A single histidine supplies the only aromatic ring in a surface patch otherwise made of acidic, small polar and aliphatic side chains. The patch spans helices and loops of a DUF2288 family protein from Gammaproteobacteria, our target, whose sequence here may represent just one domain. The binder is a nanobody, with three variable loops called CDR1, CDR2 and CDR3. Every structure and binding effect below is computed, not measured.

Target sequence: MTDDLSQLIAEEKAKILAQTALIDWPALEKFYAQGKIILVDQSVNLVDVAYHLTLNNDDVIEQLISAELLTREFNPQAKRWHETQQQVWCVVIKPWVLVQATKD

Starting nanobody: DVQLVESGGGLVQPGGSLRLSCAASGDKVVFYLNGWYRQAPGKQRELVATIDILDTINYADSVKGRFTISRDNAKNTVYLQMNSLRPEDTAVYYCNAVAKRGARGRESYWGQGTLVTVSS

Residues are numbered sequentially along each chain, without an antibody numbering scheme. Replacements are always in the nanobody, and each mutant is compared with the current lead, the best design up to that point.

Arg106 in CDR3 only grazes the target's Ser43. Give a verdict on p.Arg106Leu: tighter, looser or the same binding?

Result: Much looser, by prediction. The mutant has no reliable docked position and is dropped. So light a contact hardly explains this, though a positive charge may matter near the target's acidic residues.

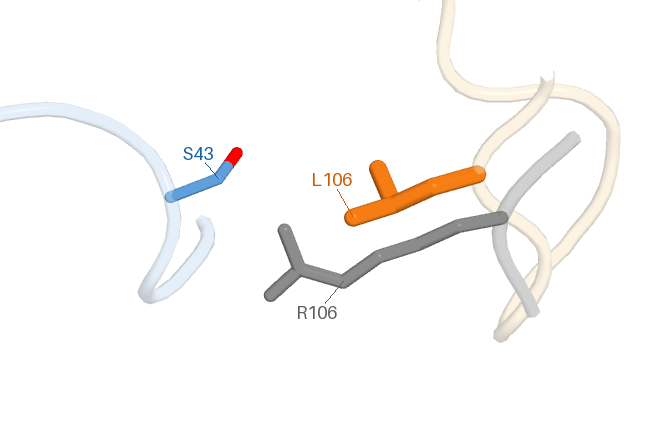
The p.Arg106Leu replacement beside target Ser43, with the old side chain gray, the new one orange and the target's residues blue. Here and below, any dashes link polar atoms that lie close in one sampled model; only those that persist from model to model count as bonds in the text.

Ile53 in CDR2 rests against the target's Gln63, Leu64 and Leu69. Is binding gained or reduced with p.Ile53Tyr?

Result: Sharply reduced in the model, which cannot place the mutant with confidence. A long ring with a polar tip probably fits poorly where a compact side chain nestles against two leucines. Ile53 stays.

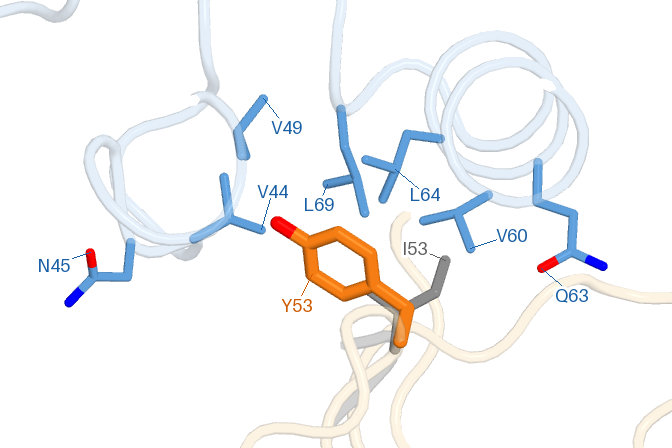
The p.Ile53Tyr replacement among target residues including Gln63, Leu64 and Leu69.

Thr56 in CDR2 just brushes the target's Asp48. Imagine a mutant that differs from the current lead only by p.Thr56Arg. How would its affinity compare?

Result: Higher predicted affinity, making this the current lead. Arg56 forms a salt bridge with Asp48 and lies against target Asn45, plausibly because it has the reach and charge that threonine lacks. Elsewhere, Leu54 picks up target Val49, and the Gly102 backbone hydrogen-bonds to target Glu68.

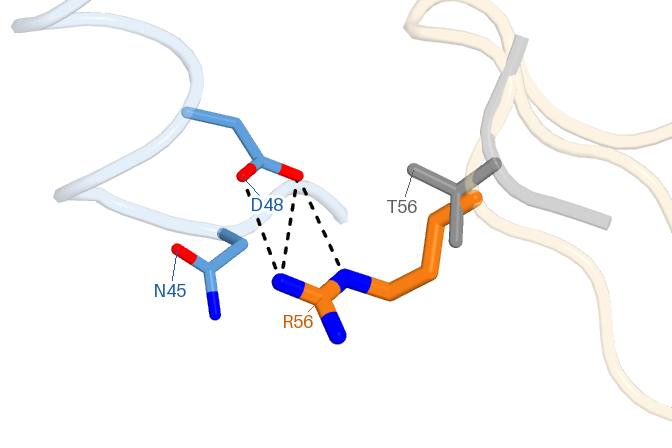
The p.Thr56Arg replacement with target Asn45 and Asp48.

Val30 in CDR1 sits against the target's Ser66 and Ala67. Does p.Val30Asn compromise recognition?

Result: No, predicted recognition is about the same. Asn30 keeps both neighbors, and Leu54 adds a contact with target His52. This spot seems to accept a modestly sized side chain, polar or not. The current lead keeps its valine.

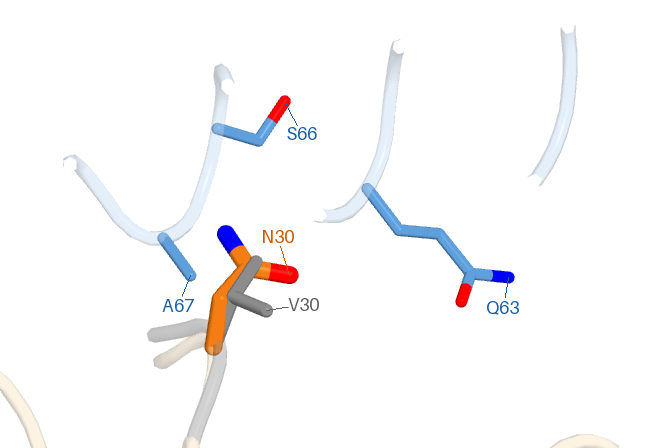
The p.Val30Asn replacement near target Gln63, Ser66 and Ala67.

Leu33 in CDR1 has no lasting contact with the target. Does binding survive p.Leu33Ser intact?

Result: No, it is predicted to weaken, and Leu33 is retained. Serine makes no steady contact either, so the interface offers no explanation. The leucine may help support the binding loops.

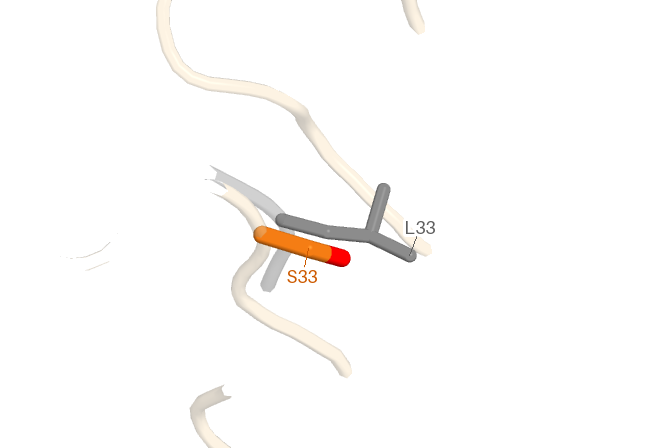
The p.Leu33Ser replacement, with no target residue close enough to draw.

Glu107 in CDR3 also makes no steady contact with the target. What is your verdict on p.Glu107Leu: tighter, looser or the same?

Result: Tighter in the model, and the mutant becomes the current lead. Leu107 gains no contact of its own, but Arg104 no longer sits near the like-charged target Arg80. Ile53 loses target Leu69, and Lys100 stops packing against target Asp41 while keeping their salt bridge. The benefit may come from a shifted loop, or from one less negative charge facing an acidic site.

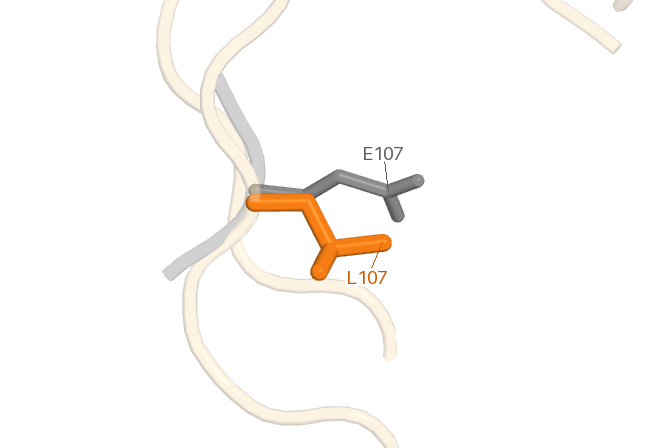
The p.Glu107Leu replacement, with no target residue within drawing range.

In the current lead, Tyr32 of CDR1 lies against target Ser43 and Leu69. In CDR3, Arg101 skims target Glu68, and Arg106 now forms a salt bridge with target Asp41. Is binding gained or reduced by combining p.Tyr32His, p.Arg101Glu and p.Arg106Ile?

Result: Greatly reduced, by prediction, with no dependable binding geometry, so all three are discarded. Removing a salt bridge, putting an acid near Glu68 and shrinking the ring could each hurt, but their shares cannot be separated.

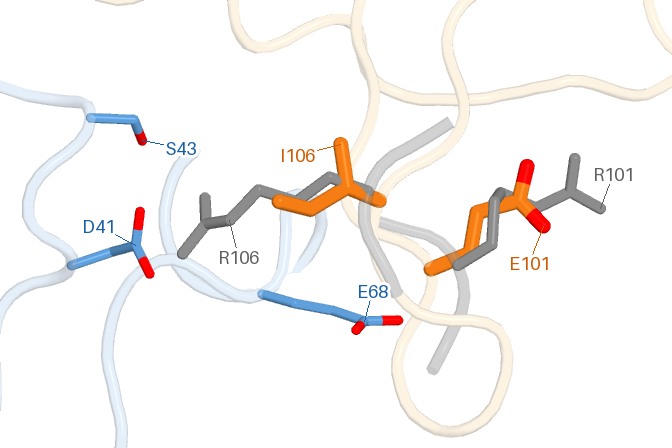
The p.Arg106Ile and p.Arg101Glu replacements laid onto the earlier design's pose, with target Asp41, Ser43 and Glu68.

Lys100 in CDR3 pairs with target Asp41, rests on target Glu68 and hydrogen-bonds to the Glu68 backbone. Picture the current lead with only p.Lys100Arg. How would its affinity compare?

Result: Far lower predicted affinity, so lysine stays. Arg100 keeps the salt bridge and lies against Asp41 and target Leu69, but loses both interactions with Glu68. Lysine's compact tip may serve two partners in a way that arginine's broad, flat group cannot.

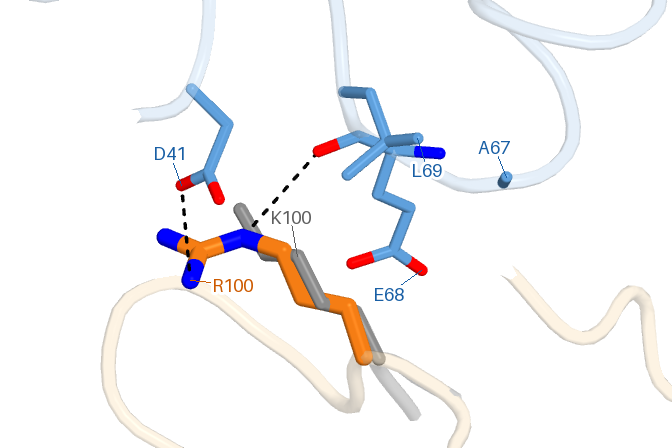
The p.Lys100Arg replacement with target Asp41, Ala67, Glu68 and Leu69.

Val30 still touches target Ser66 and Ala67, while Asp55 in CDR2 and Val98 in CDR3 have no regular partner on the target. Does the combination of p.Val30Asn, p.Asp55Gly and p.Val98Glu compromise recognition?

Result: No, predicted recognition improves, and all three enter the current lead. Asn30 holds the same neighbors, and neither Gly55 nor Glu98 makes steady contact. Ile53 regains target Leu69 and Leu54 reaches target His52, so CDR2 may be settling more snugly. Asn30 alone was neutral in an earlier lead, but no single replacement can be credited here.

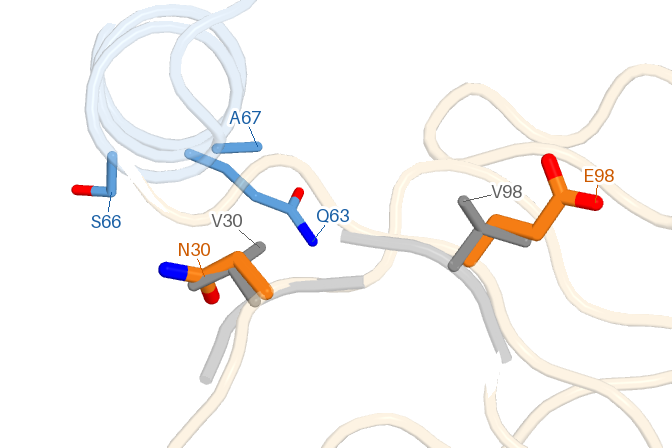
The p.Val30Asn and p.Val98Glu replacements, with target Gln63, Ser66 and Ala67.

Within CDR2, Ile53 contacts target Gln63, Leu64 and Leu69, Arg56 hydrogen-bonds to target Asn45 and pairs with Asp48, and Ile57 makes no stable contact. Does binding survive p.Ile53Leu, p.Arg56Val and p.Ile57Ala intact?

Result: No, it is predicted to weaken severely, leaving no trustworthy model of the complex, and the mutant is set aside. Valine cannot supply arginine's polar interactions, which is one likely cause, though the other two replacements may contribute.

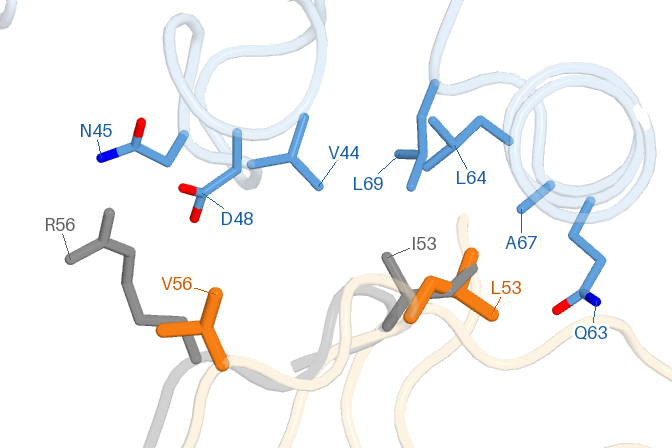
The p.Ile53Leu and p.Arg56Val replacements among target residues including Asn45, Asp48, Leu64 and Leu69.

Phe31 in CDR1 does not consistently touch the target. Make a call on p.Phe31Pro: tighter, looser or the same?

Result: About the same in the model, so the current lead is unchanged. Pro31 has no steady contact either, while neighboring Asn30 trades its packing against target Ser66 for a hydrogen bond to it. The loop apparently tolerates both the loss of the aromatic ring and a stiffer backbone.

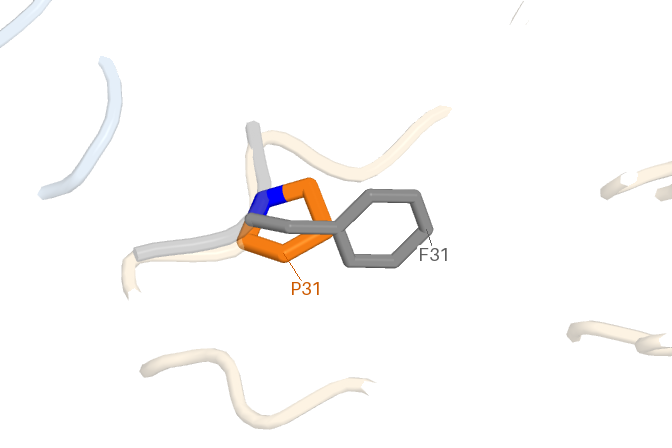
The p.Phe31Pro replacement, with no target residue near enough to show.

Next door, Tyr32 spans the target's Ser43 and Leu69. Is binding gained or reduced with p.Tyr32Val?

Result: Heavily reduced, as computed, and tyrosine is kept. Val32 touches Leu69 but falls short of Ser43. Asn30 also loses its packing against target Ser66, and Arg106 its salt bridge with target Asp41. The large ring probably both fills space and steadies the surrounding contacts.

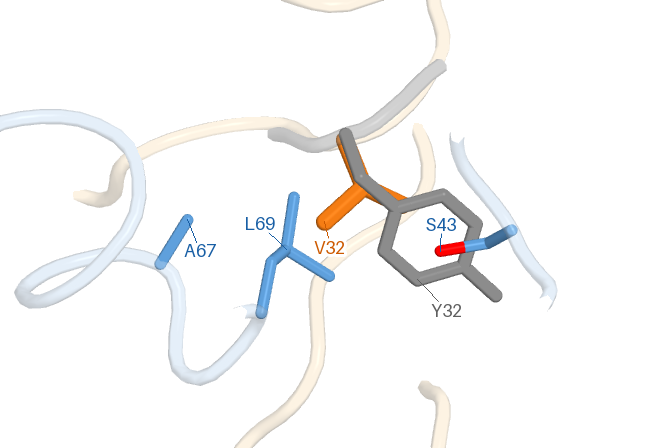
The p.Tyr32Val replacement with target Ser43, Ala67 and Leu69.

Leu54 in CDR2 nestles among target Val44, Asp48, Val49, His52 and Leu64. Arg56 engages target Asn45 and Asp48, and the backbone of Gly102 in CDR3 bonds to target Glu68. Imagine a mutant carrying p.Leu54Met, p.Arg56Gln and p.Gly102His. How would its affinity compare with the current lead's?

Result: Much lower predicted affinity, and none is adopted. Met54 keeps leucine's neighbors and adds target Val60. Gln56, however, gives up Asn45 and Asp48 for a hydrogen bond to target Lys13, and His102 merely grazes Glu68. The lost polar links probably outweigh the extra packing, although methionine's own effect is unknown.

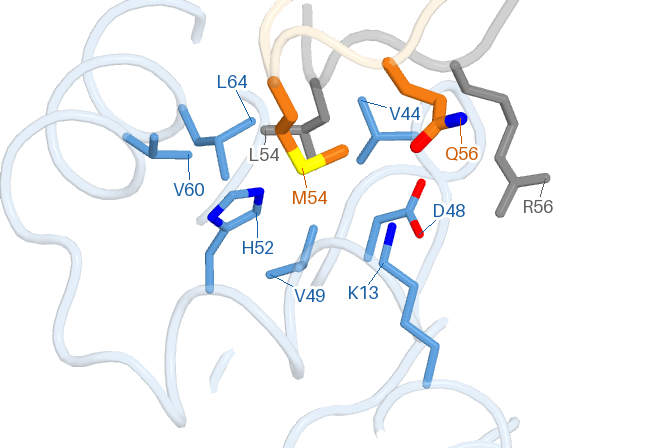
The p.Leu54Met and p.Arg56Gln replacements among target residues including Lys13, Asp48, His52 and Val60.

Arg56 remains in the current lead, bound to target Asn45 and Asp48. Does p.Arg56Thr, which restores the starting residue, compromise recognition?

Result: Yes, predicted recognition is badly compromised, so arginine stays. Thr56 only brushes Asp48, and Leu54 loses target Val49 and His52. The nanobody's Asp52 is no longer near the like-charged Asp48, but that relief does not compensate. This isolated reversal suggests that Arg56 both binds directly and helps seat Leu54.

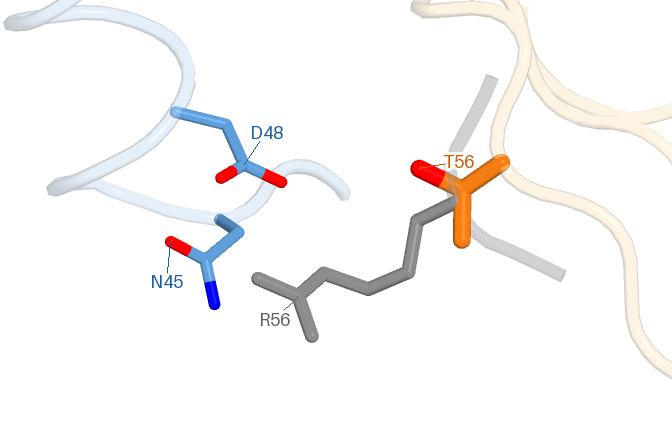
The p.Arg56Thr replacement with target Asn45 and Asp48.

Asp52 in CDR2 lies near the like-charged target Asp48, Leu54 occupies the patch around target Val49 and Leu64, and Gly102 has its backbone bond to target Glu68. Does binding survive p.Asp52Tyr, p.Leu54Asn and p.Gly102Trp intact?

Result: No, predicted binding falls steeply, no convincing docked arrangement emerges, and the mutant is dropped. A polar amide may suit the largely hydrophobic patch poorly, and two bulky rings may crowd the interface. Any benefit from removing the Asp52 charge cannot be read from this combination.

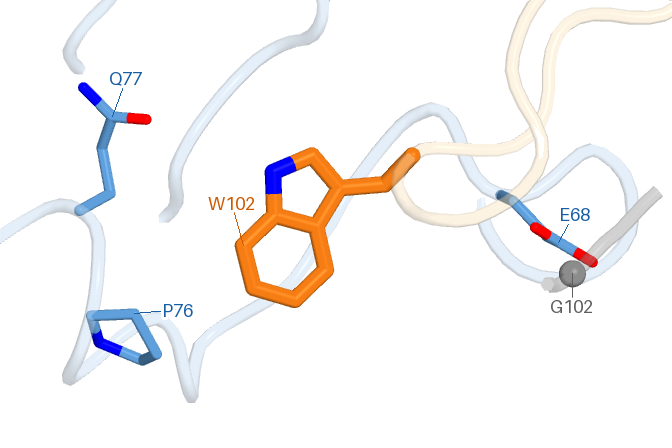
The p.Gly102Trp replacement laid onto the earlier design's pose, with target Glu68, Pro76 and Gln77.

Lys100 now lies against target Asp41 and Glu68, retaining its salt bridge and backbone hydrogen bond. What is your verdict on p.Lys100Arg in this newer lead: tighter, looser or the same?

Result: Far looser by prediction, and again rejected. Arg100 touches both residues, adds target Leu69 and keeps the salt bridge, while Arg106 loses its own bridge to Asp41. The hydrogen bond to the Glu68 backbone vanishes in both arginine mutants, making it a likely part of lysine's advantage.

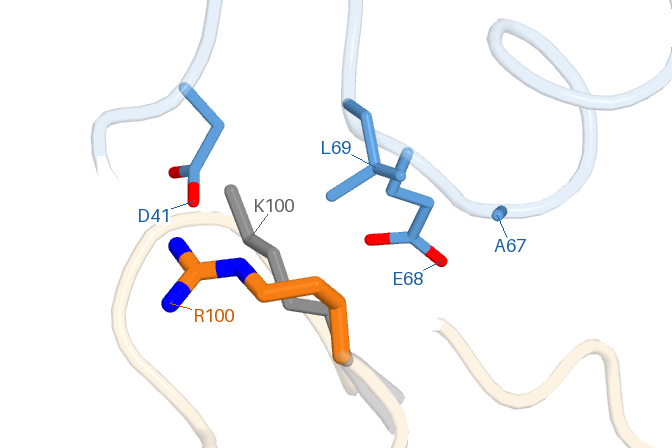
The p.Lys100Arg replacement in the newer lead, with target Asp41, Ala67, Glu68 and Leu69.

Consider the same lysine, linking target Asp41 to the Glu68 backbone. Is binding gained or reduced with p.Lys100Ala?

Result: Drastically reduced in the model, which finds no secure placement, so Lys100 remains. A methyl group can make neither polar interaction. Taken with the arginine mutants, this suggests that the position needs both charge and the right shape.

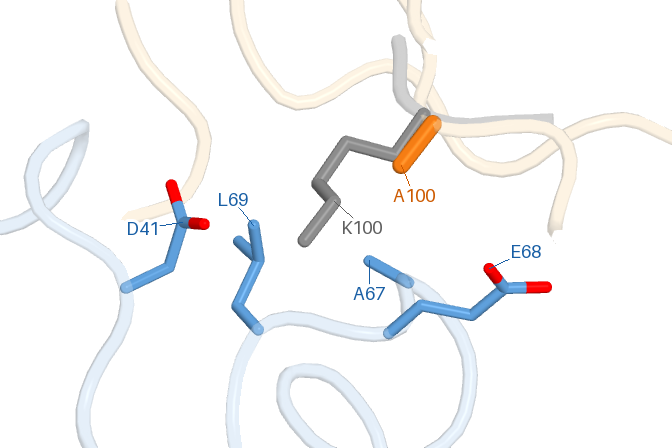
The p.Lys100Ala replacement with target Asp41, Ala67, Glu68 and Leu69.

The best design overall carries p.Val30Asn, p.Asp55Gly, p.Thr56Arg, p.Val98Glu and p.Glu107Leu. It is predicted to bind far better than the starting nanobody, although its modelled interface is only moderately certain.

Final nanobody: DVQLVESGGGLVQPGGSLRLSCAASGDKVNFYLNGWYRQAPGKQRELVATIDILGRINYADSVKGRFTISRDNAKNTVYLQMNSLRPEDTAVYYCNAEAKRGARGRLSYWGQGTLVTVSS

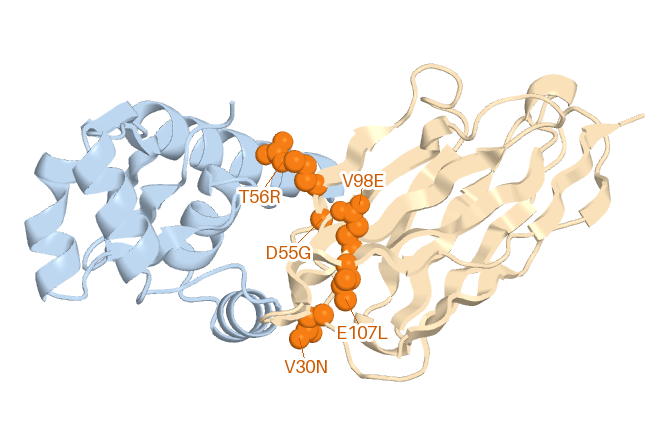
The whole final complex, with the target pale blue, the nanobody pale orange and the side chains that differ from the start as orange spheres.

For this target, the predictions favor well-placed positive charges around a hydrophobic center. Arg56 reaches target Asp48 and Asn45, Lys100 links target Asp41 to the Glu68 backbone, and Arg106 also pairs with Asp41. Between them, they favor compact aliphatic side chains, with Ile53 against target Leu64 and Leu69 and Leu54 in the patch beside target His52, plus the large ring of Tyr32 across target Ser43 and Leu69. Gly102 adds a backbone bond to target Glu68, although it and Leu54 are varied only in combinations.

Positions 30 and 31 appear tolerant, while residues without steady contacts still count: the models prefer leucine to serine at 33 and to glutamate at 107. They argue against tyrosine at 53, a short side chain at 32, removing the positive charge at 56, 100 or 106, and treating arginine as a substitute for Lys100.